# Reshaping a minibinder against BirA

The target is the BPL/LPL catalytic domain of the bifunctional ligase/repressor BirA from Haemophilus influenzae.

Target sequence: QISTALFPYSIHYQPIISSTNEWILQNILSLKKGDLCVAEYQTAGRGRRGRQWLSPFAGQIMFSFYWAFDPKKSIEGLSLVIGLAIAEVLNVQVKWPNDILFDERKLGGILVEIANHKNGMLNLVIGIGINVSLSKQTEISQPYAEVCEIDPDVERQTLLPKLIQHLYTRLNIFE

Starting binder: MRILIDAPPSVSLDTLVEFKRILKKLFRDADGFKIYPNVNDDGSRTLTVIVDDDDDNVIYFRID

Backbone model:
Amino acid sequence: QISTALFPYSIHYQPIISSTNEWILQNILSLKKGDLCVAEYQTAGRGRRGRQWLSPFAGQIMFSFYWAFDPKKSIEGLSLVIGLAIAEVLNVQVKWPNDILFDERKLGGILVEIANHKNGMLNLVIGIGINVSLSKQTEISQPYAEVCEIDPDVERQTLLPKLIQHLYTRLNIFE
Amino acid sequence: MRILIDAPPSVSLDTLVEFKRILKKLFRDADGFKIYPNVNDDGSRTLTVIVDDDDDNVIYFRID
Repeated sequence: QISTALFPYSIHYQPIISSTNEWILQNILSLKKGDLCVAEYQTAGRGRRGRQWLSPFAGQIMFSFYWAFDPKKSIEGLSLVIGLAIAEVLNVQVKWPNDILFDERKLGGILVEIANHKNGMLNLVIGIGINVSLSKQTEISQPYAEVCEIDPDVERQTLLPKLIQHLYTRLNIFE
Repeated sequence: MRILIDAPPSVSLDTLVEFKRILKKLFRDADGFKIYPNVNDDGSRTLTVIVDDDDDNVIYFRID
């Protein structure tokens, strides 16, 4: 659970939006490191290499956040850190660099994009999508996994703060 | 906790060295932290990372 007194970052809740990554990119000049955008549904969700992230309403955790590094820092291992943080919370597997798996089926994905922000930093937008409990009418053609297979009592409102907090803890150590 | 990292032969040694550096940084306060590299017959490599004495929690990484 994230207390508002212990979480200094802005949370921008956009229940229906084109893409959480795109929202961060478009608004980055007004954001601080660690600010995030959370959605329930993305009309133009982005995956790696131009692929589309499909998002049935209210069945997933979908968020993007802004993170900044010293421009001289190598971020070669960044996706290892992100994947590890997610796997520690969910007890799942990682297909490095971008795929979160359970039982060889895709549970979620990671999308890292470089932002053009003239503040002298290496600015990144990090997007994360996790299947929690999808409706039976979901049109995903590839085999997929869901957090509810691992924990049938899972609730998105409890899981999301836990995931964000651990992820930010690991990123602060990495930087 | 244990982390098992499987890397095909195409993954550079420099990448694996960087992974070891990051893991040591992330877990530098863990008592008993160890990394055990192994080279398999087909040239693939496995890193077995021991974070603590609790071996019930295993995280698997596969590198493409």

Every structure and outcome here is a computer prediction, and nothing has been measured in a lab.

## The strand beside the target's Val94

Trial 1 changes the starting binder, our first reference, with methionine 1 to tyrosine, phenylalanine 61 to glutamate and arginine 62 to tyrosine. Predicted affinity falls sharply. In the reference, Phe61 on the binder's fourth strand nestles among the target's Leu80, Gly83, Leu84 and Val94. The mutant cannot be placed reliably, so its contacts are unknown, but burying a charge in that oily patch is probably costly.

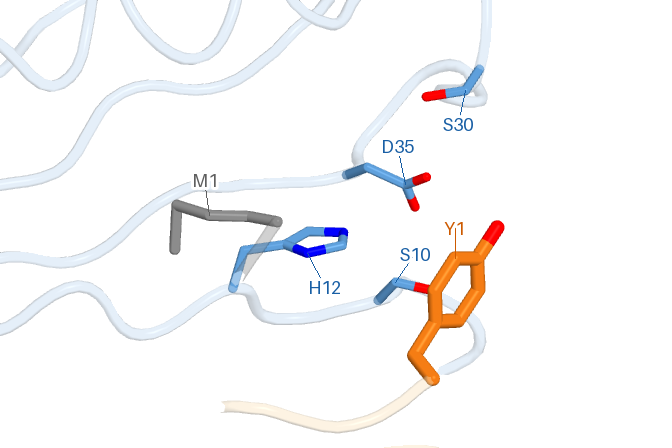
Methionine 1 to tyrosine, with the old binder overlaid on the new pose, the old side chain gray, the new one orange, and target Ser10, His12, Ser30 and Asp35 blue. In every panel, a dashed line is a polar contact in that particular model; the text goes by what most predictions agree on, which may be fewer bonds.

Trial 2 combines isoleucine 3 to tryptophan, glutamate 18 to glutamine, phenylalanine 61 to methionine and arginine 62 to tyrosine. It comes out far behind in the prediction, with no trustworthy binding arrangement. The binder's Ile3 normally rests against the target's Leu84, where tryptophan may be too bulky, though any of the mutations could contribute.

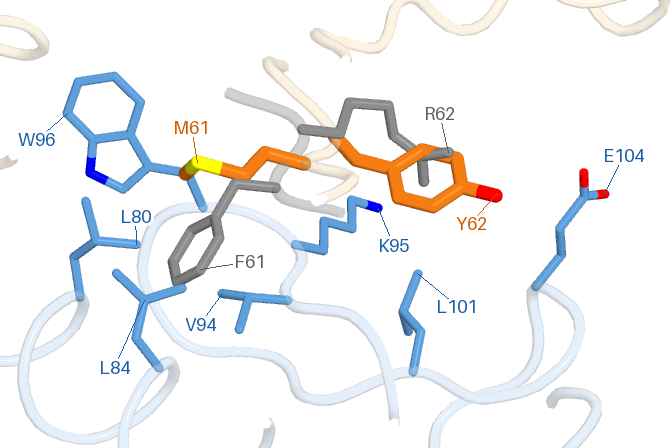
Arginine 62 to tyrosine and phenylalanine 61 to methionine, near target Leu80, Leu84, Val94, Lys95 and Glu104.

Trial 3 brings valine 11 to isoleucine, phenylalanine 61 to isoleucine and arginine 62 to phenylalanine. This design is predicted to bind much more tightly and becomes the reference. Arg62 forms a salt bridge with the target's Glu104 but also lies near its positively charged Lys95. Phe62 gives up both, leans on the target's Gln93 and keeps the backbone hydrogen bonds to Val94 and Trp96. Relief of charge repulsion may help, although the mutations cannot be separated. The binder's Ile61 still reaches target Leu80 and Val94, while position 11 stays off the interface.

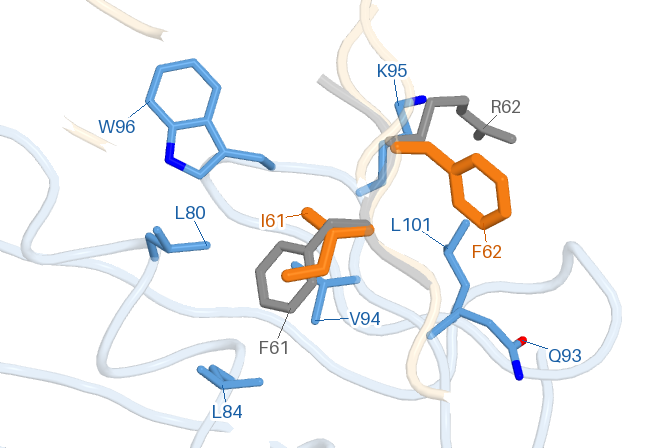
Arginine 62 to phenylalanine and phenylalanine 61 to isoleucine, beside target Leu80, Gln93, Val94, Lys95 and Trp96.

## The helix face and the strand's tip

Trial 4 makes valine 17 to aspartate, leucine 23 to phenylalanine, lysine 25 to leucine and asparagine 57 to glutamine. The modelled interface improves, and all four are carried forward. On the binder's helix, Lys25 hydrogen-bonds to the target backbone but sits near a like charge, the target's Lys73. Leu25 instead makes nonpolar contact with target Phe174. Phe23 settles against target Leu80, where leucine only grazes Leu84, and the longer Gln57 reaches the backbone of target Glu88 with a hydrogen bond. Any of these could help; position 17 makes no lasting contact.

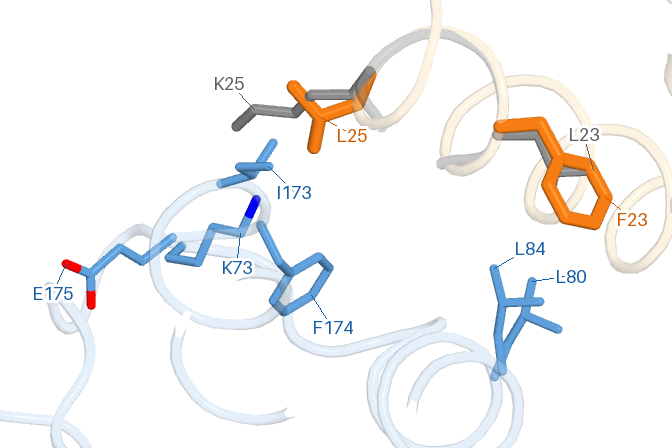
Lysine 25 to leucine and leucine 23 to phenylalanine, with target Lys73, Leu80, Leu84 and Phe174.

With phenylalanine 23 to histidine, phenylalanine 27 to aspartate and aspartate 64 to tryptophan, trial 5 is far less likely to bind, by the model. The reference's Phe23 covers target Leu80, and its Phe27 lies against target Leu84 and Arg170, whereas Asp64 only brushes target Lys95. No dependable complex emerges, plausibly because polar side chains suit those leucines poorly.

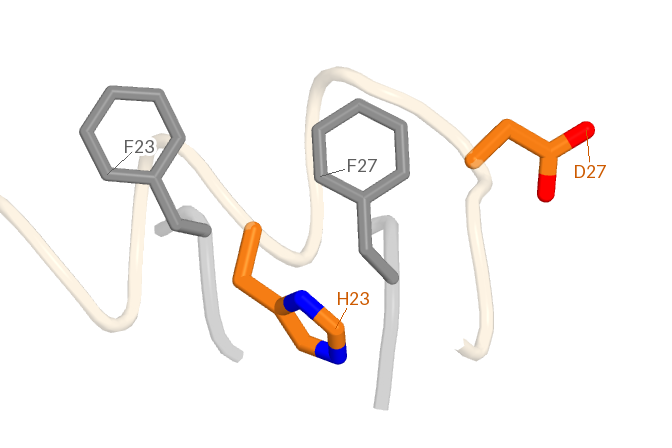
Phenylalanine 27 to aspartate and phenylalanine 23 to histidine, with the old binder overlaid on the new pose.

Trial 6 applies methionine 1 to alanine, isoleucine 59 to methionine, phenylalanine 62 to tryptophan and isoleucine 63 to valine. Predicted affinity drops steeply. All four original residues touch the target: Met1 at Glu88, Ile59 at Leu84, Ala87 and Glu88, Phe62 at Gln93, and Ile63 at Trp96. The mutant's placement is too uncertain to show which change matters.

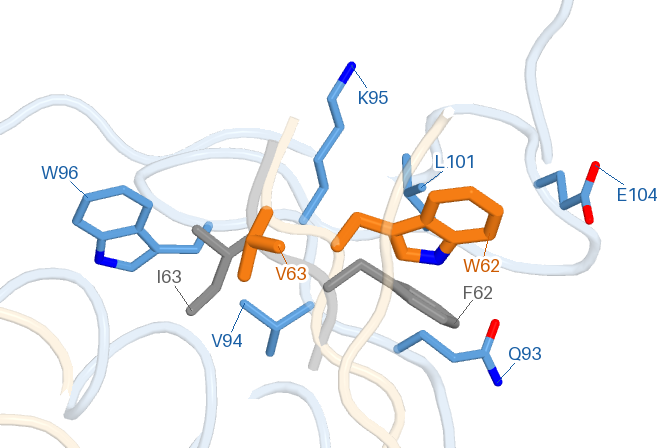
Phenylalanine 62 to tryptophan and isoleucine 63 to valine, near target Gln93, Val94, Lys95 and Trp96.

## Behind the binding face

Trial 7 introduces aspartate 14 to glutamate, glycine 32 to serine and aspartate 55 to serine, and is predicted to bind much more weakly. None of these positions holds a target contact before or after. Elsewhere, the binder's Met1 and Ile3 leave target Glu88 and Leu84, while its Glu18 and Arg21 gain hydrogen bonds to the target backbone at Gly77 and Glu76. The binder may have shifted, but the contacts do not say why.

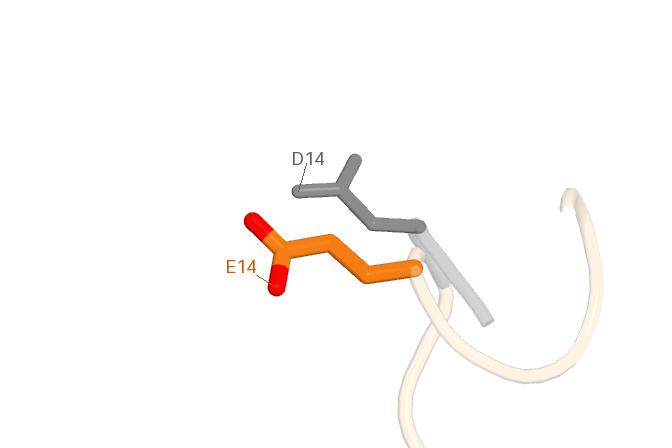
Aspartate 14 to glutamate, with no target residue near enough to draw.

In trial 8, the mutations are phenylalanine 33 to valine, threonine 48 to isoleucine and aspartate 54 to glycine. The modelled interface deteriorates badly. These sites also lie away from the target, yet the same hydrogen bonds appear, the binder's Met1 and Ile3 again let go, and its Phe23 leaves target Leu80. An indirect effect on the binder's fold is possible.

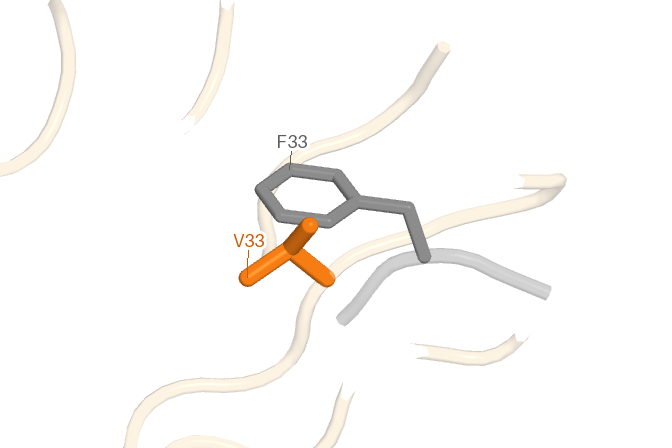
Phenylalanine 33 to valine, with the old binder overlaid on the new pose.

## Along the target's helix

Trial 9 tests glutamate 18 to arginine, phenylalanine 19 to valine and isoleucine 59 to methionine. It comes out behind in the prediction. Arg18 turns a like-charge pairing with target Glu76 into a salt bridge, and Val19 and Met59 keep their predecessors' partners. The binder's Phe23 and Leu26 gain contacts, but its Met1, Ile3 and Ile22 lose target Glu88, Leu84 and Leu80, respectively. That lost packing may outweigh the better charge match.

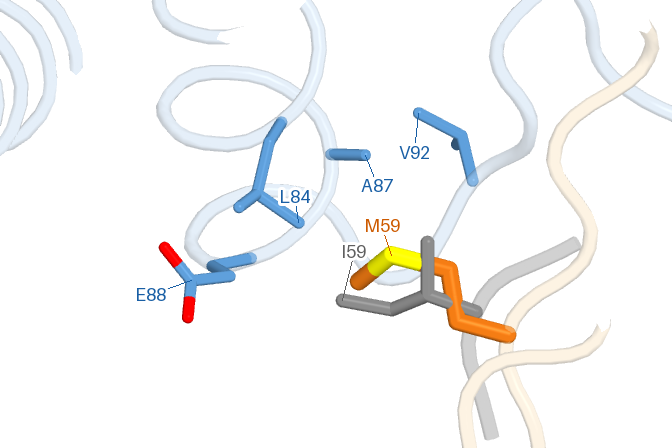
Isoleucine 59 to methionine, among target Leu84, Ala87, Glu88 and Val92.

Trial 10 carries glutamine 57 to glycine, isoleucine 59 to tyrosine and isoleucine 63 to valine, and predicted affinity falls. Gly57 loses the hydrogen bond to the backbone of target Glu88. Tyr59 keeps target Ala87 and Glu88 but misses Leu84, while Val63 still meets target Trp96. The losses at 57 and 59 seem the likelier causes, since a flat ring may fit poorly where branched isoleucine sits.

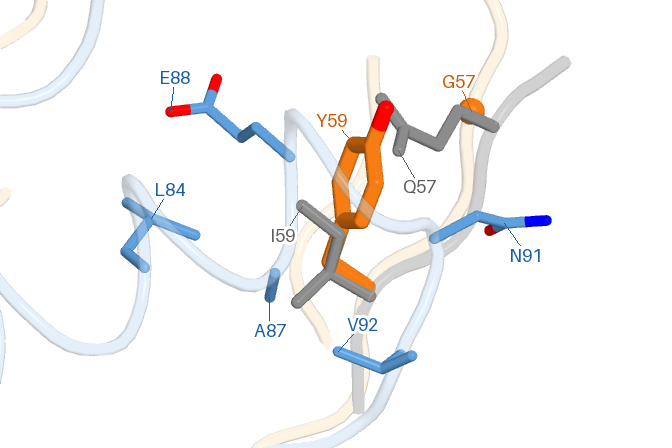
Isoleucine 59 to tyrosine and glutamine 57 to glycine, beside target Leu84, Ala87, Glu88 and Asn91.

Trial 11 joins glutamate 18 to threonine, phenylalanine 19 to tryptophan, valine 58 to asparagine and isoleucine 61 to phenylalanine. The result is predicted to bind more weakly. Thr18 hydrogen-bonds to target Glu76, Trp19 retains target Leu80 and Trp96, and Asn58 remains peripheral. Phe61 adds target Leu80 and Leu84 to the Val94 contact of isoleucine. The binder's Thr15 loses target Trp96 and its Phe62 changes partners, but with so much gained, the contacts offer no clear explanation.

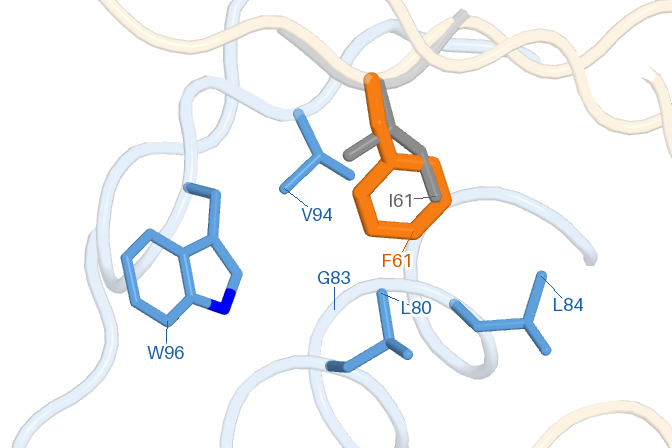
Isoleucine 61 to phenylalanine, among target Leu80, Gly83, Leu84, Val94 and Trp96.

Trial 12 makes lysine 34 to aspartate, isoleucine 50 to leucine, glutamine 57 to proline and isoleucine 63 to alanine. By the model, it is less likely to bind. Pro57 lacks glutamine's hydrogen bond to target Glu88, and the short Ala63 hardly reaches target Trp96, which isoleucine rests against. These losses probably outweigh packing gained elsewhere, though positions 34 and 50, both off the interface, could act indirectly.

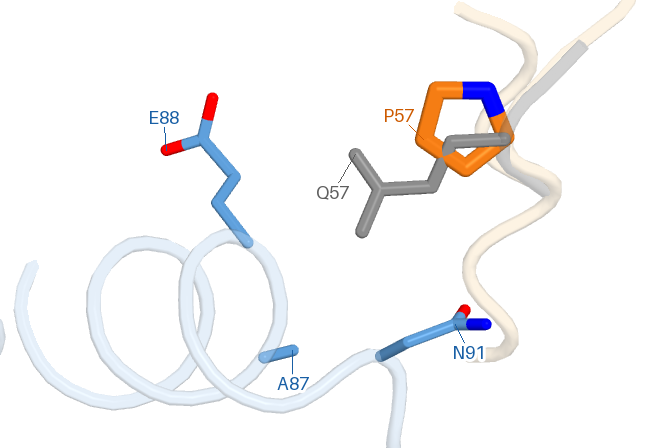
Glutamine 57 to proline, near target Ala87, Glu88 and Asn91.

## The binder's helix and fourth strand together

Trial 13 combines isoleucine 22 to threonine, aspartate 54 to glycine and tyrosine 60 to arginine. It comes out slightly ahead in the prediction and becomes the reference. The smaller Thr22 keeps target Gly77 and Leu80 but releases Val81 and Phe174. Arg60 preserves the backbone bond to target Val94 without tyrosine's contact with Gln93, and position 54 stays clear of the target. The small gain may come from the helix resettling, as the binder's Arg21 now forms a salt bridge with target Glu76 and its Glu18 bonds to the backbone of target Gly77.

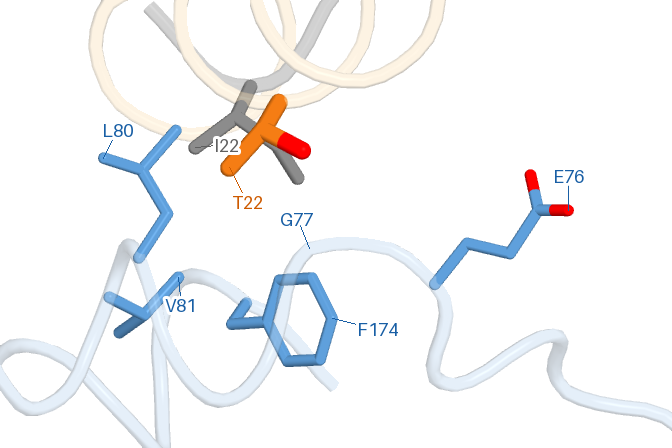
Isoleucine 22 to threonine, with target Glu76, Gly77, Leu80, Val81 and Phe174.

Trial 14 brings methionine 1 to tyrosine, phenylalanine 23 to tryptophan and isoleucine 59 to leucine. The modelled interface deteriorates greatly. Positions 1 and 59 both lose target Glu88, Trp23 only skims target Leu80, and the binder's Ile3 comes off target Leu84. The helix picks up different partners, suggesting that the larger rings may push the binder out of its seat.

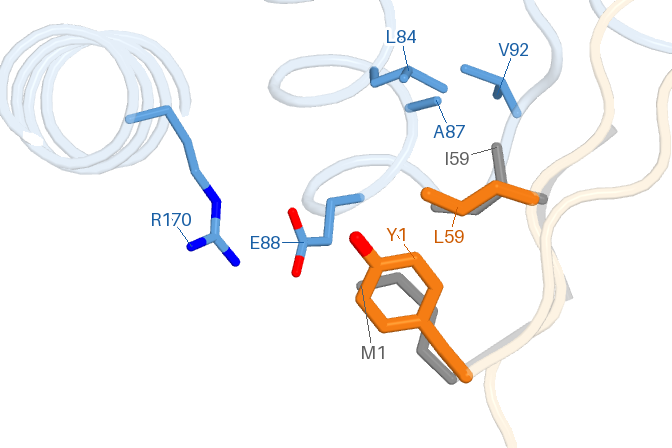
Isoleucine 59 to leucine and methionine 1 to tyrosine, with target Leu84, Ala87, Glu88 and Arg170.

After leucine 25 to tyrosine, leucine 26 to aspartate and isoleucine 59 to phenylalanine, trial 15 falls far behind in the prediction. The reference's Leu26 tucks among the target's Val81, Ile173 and Phe174, a nonpolar cluster that would offer a carboxylate little in exchange for its water. That is a plausible cause, but no reliable pose is found, and the new rings may also matter.

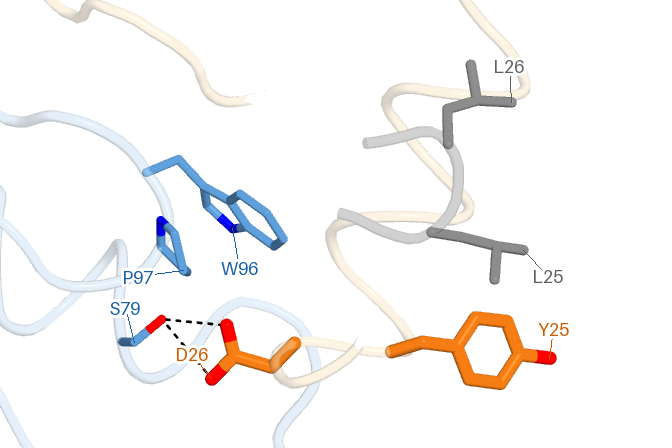
Leucine 26 to aspartate and leucine 25 to tyrosine, with the old binder overlaid on the new pose and target Ser79, Trp96 and Pro97 drawn.

## Around the target's Gln93

Trial 16 tests phenylalanine 19 to valine, leucine 25 to tryptophan, valine 58 to methionine and phenylalanine 62 to tryptophan. Predicted affinity is essentially unchanged, and the reference stays. Trp25 adds hydrogen bonds to the target backbone at Phe174 and Glu175, and Trp62 extends from target Gln93 to Leu101. Val19 keeps target Leu80 and Trp96, while position 58 has no lasting partner. Positions 25 and 62 appear to have room for larger rings, without net benefit in this combination.

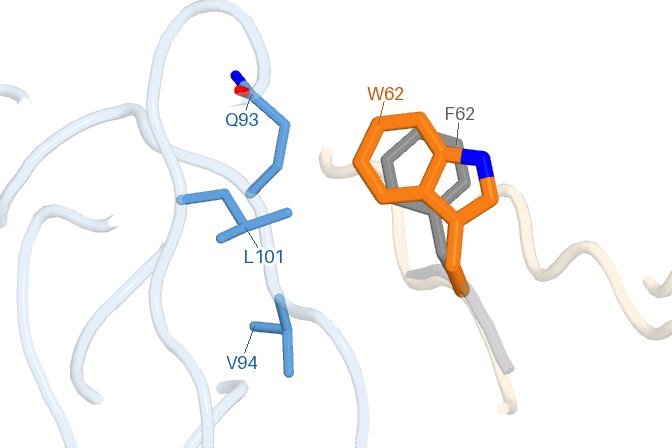
Phenylalanine 62 to tryptophan, beside target Gln93, Val94 and Leu101.

Trial 17 applies glutamate 18 to arginine, arginine 60 to leucine, phenylalanine 62 to tyrosine and isoleucine 63 to valine. It comes out about level in the prediction and is not kept. Arg18 forms a salt bridge with target Glu76, Leu60 gains contact with target Gln93, and Tyr62 and Val63 preserve the existing contacts. The strand pairing survives, presumably because it runs through the backbone.

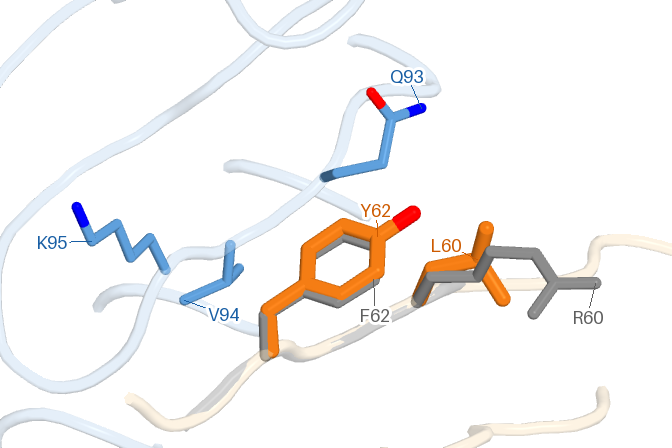
Phenylalanine 62 to tyrosine and arginine 60 to leucine, along target Gln93, Val94 and Lys95.

## The whole interface

The best design is that of trial 13, which also carries the mutations of trials 3 and 4. Its interface is modelled with confidence, and it is predicted to bind far more tightly than the start.

Final binder: MRILIDAPPSISLDTLDEFKRTFKLLFRDADGFKIYPNVNDDGSRTLTVIVDDGDDQVIRIFID

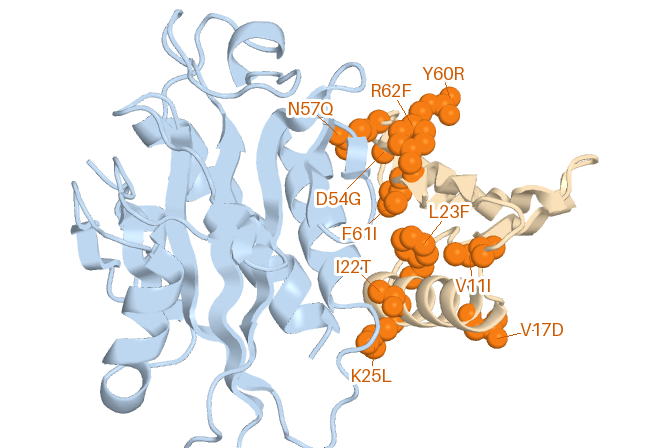
The final complex, with the target pale blue, the binder pale orange and side chains that differ from the start as orange spheres.

The predictions favor a binder strand whose positions 60 and 62 pair with the target backbone at Val94 and Trp96. Position 60 accepts varied side chains, and 62 does well with an uncharged aromatic ring. Isoleucine is favored at 59 and 61, where every trial replacing it falls behind, though always alongside other mutations. Position 63 seems to need at least valine's bulk against target Trp96, and glutamine at 57 supplies a hydrogen bond to target Glu88.

On the binder's helix, the predictions favor nonpolar residues at 19, 23, 26 and 27, covering the target's Leu80, Val81, Leu84 and Ile173. They also favor an uncharged residue at 25 beside target Phe174, and accept a small threonine at 22. Met1 and Ile3 are best kept against target Glu88 and Leu84.

The things to avoid, by the model, are charges facing the nonpolar patches and bulky rings at 1, 3 or 59. Extra contacts do not guarantee a predicted gain, and mutations away from the interface can still carry a large cost.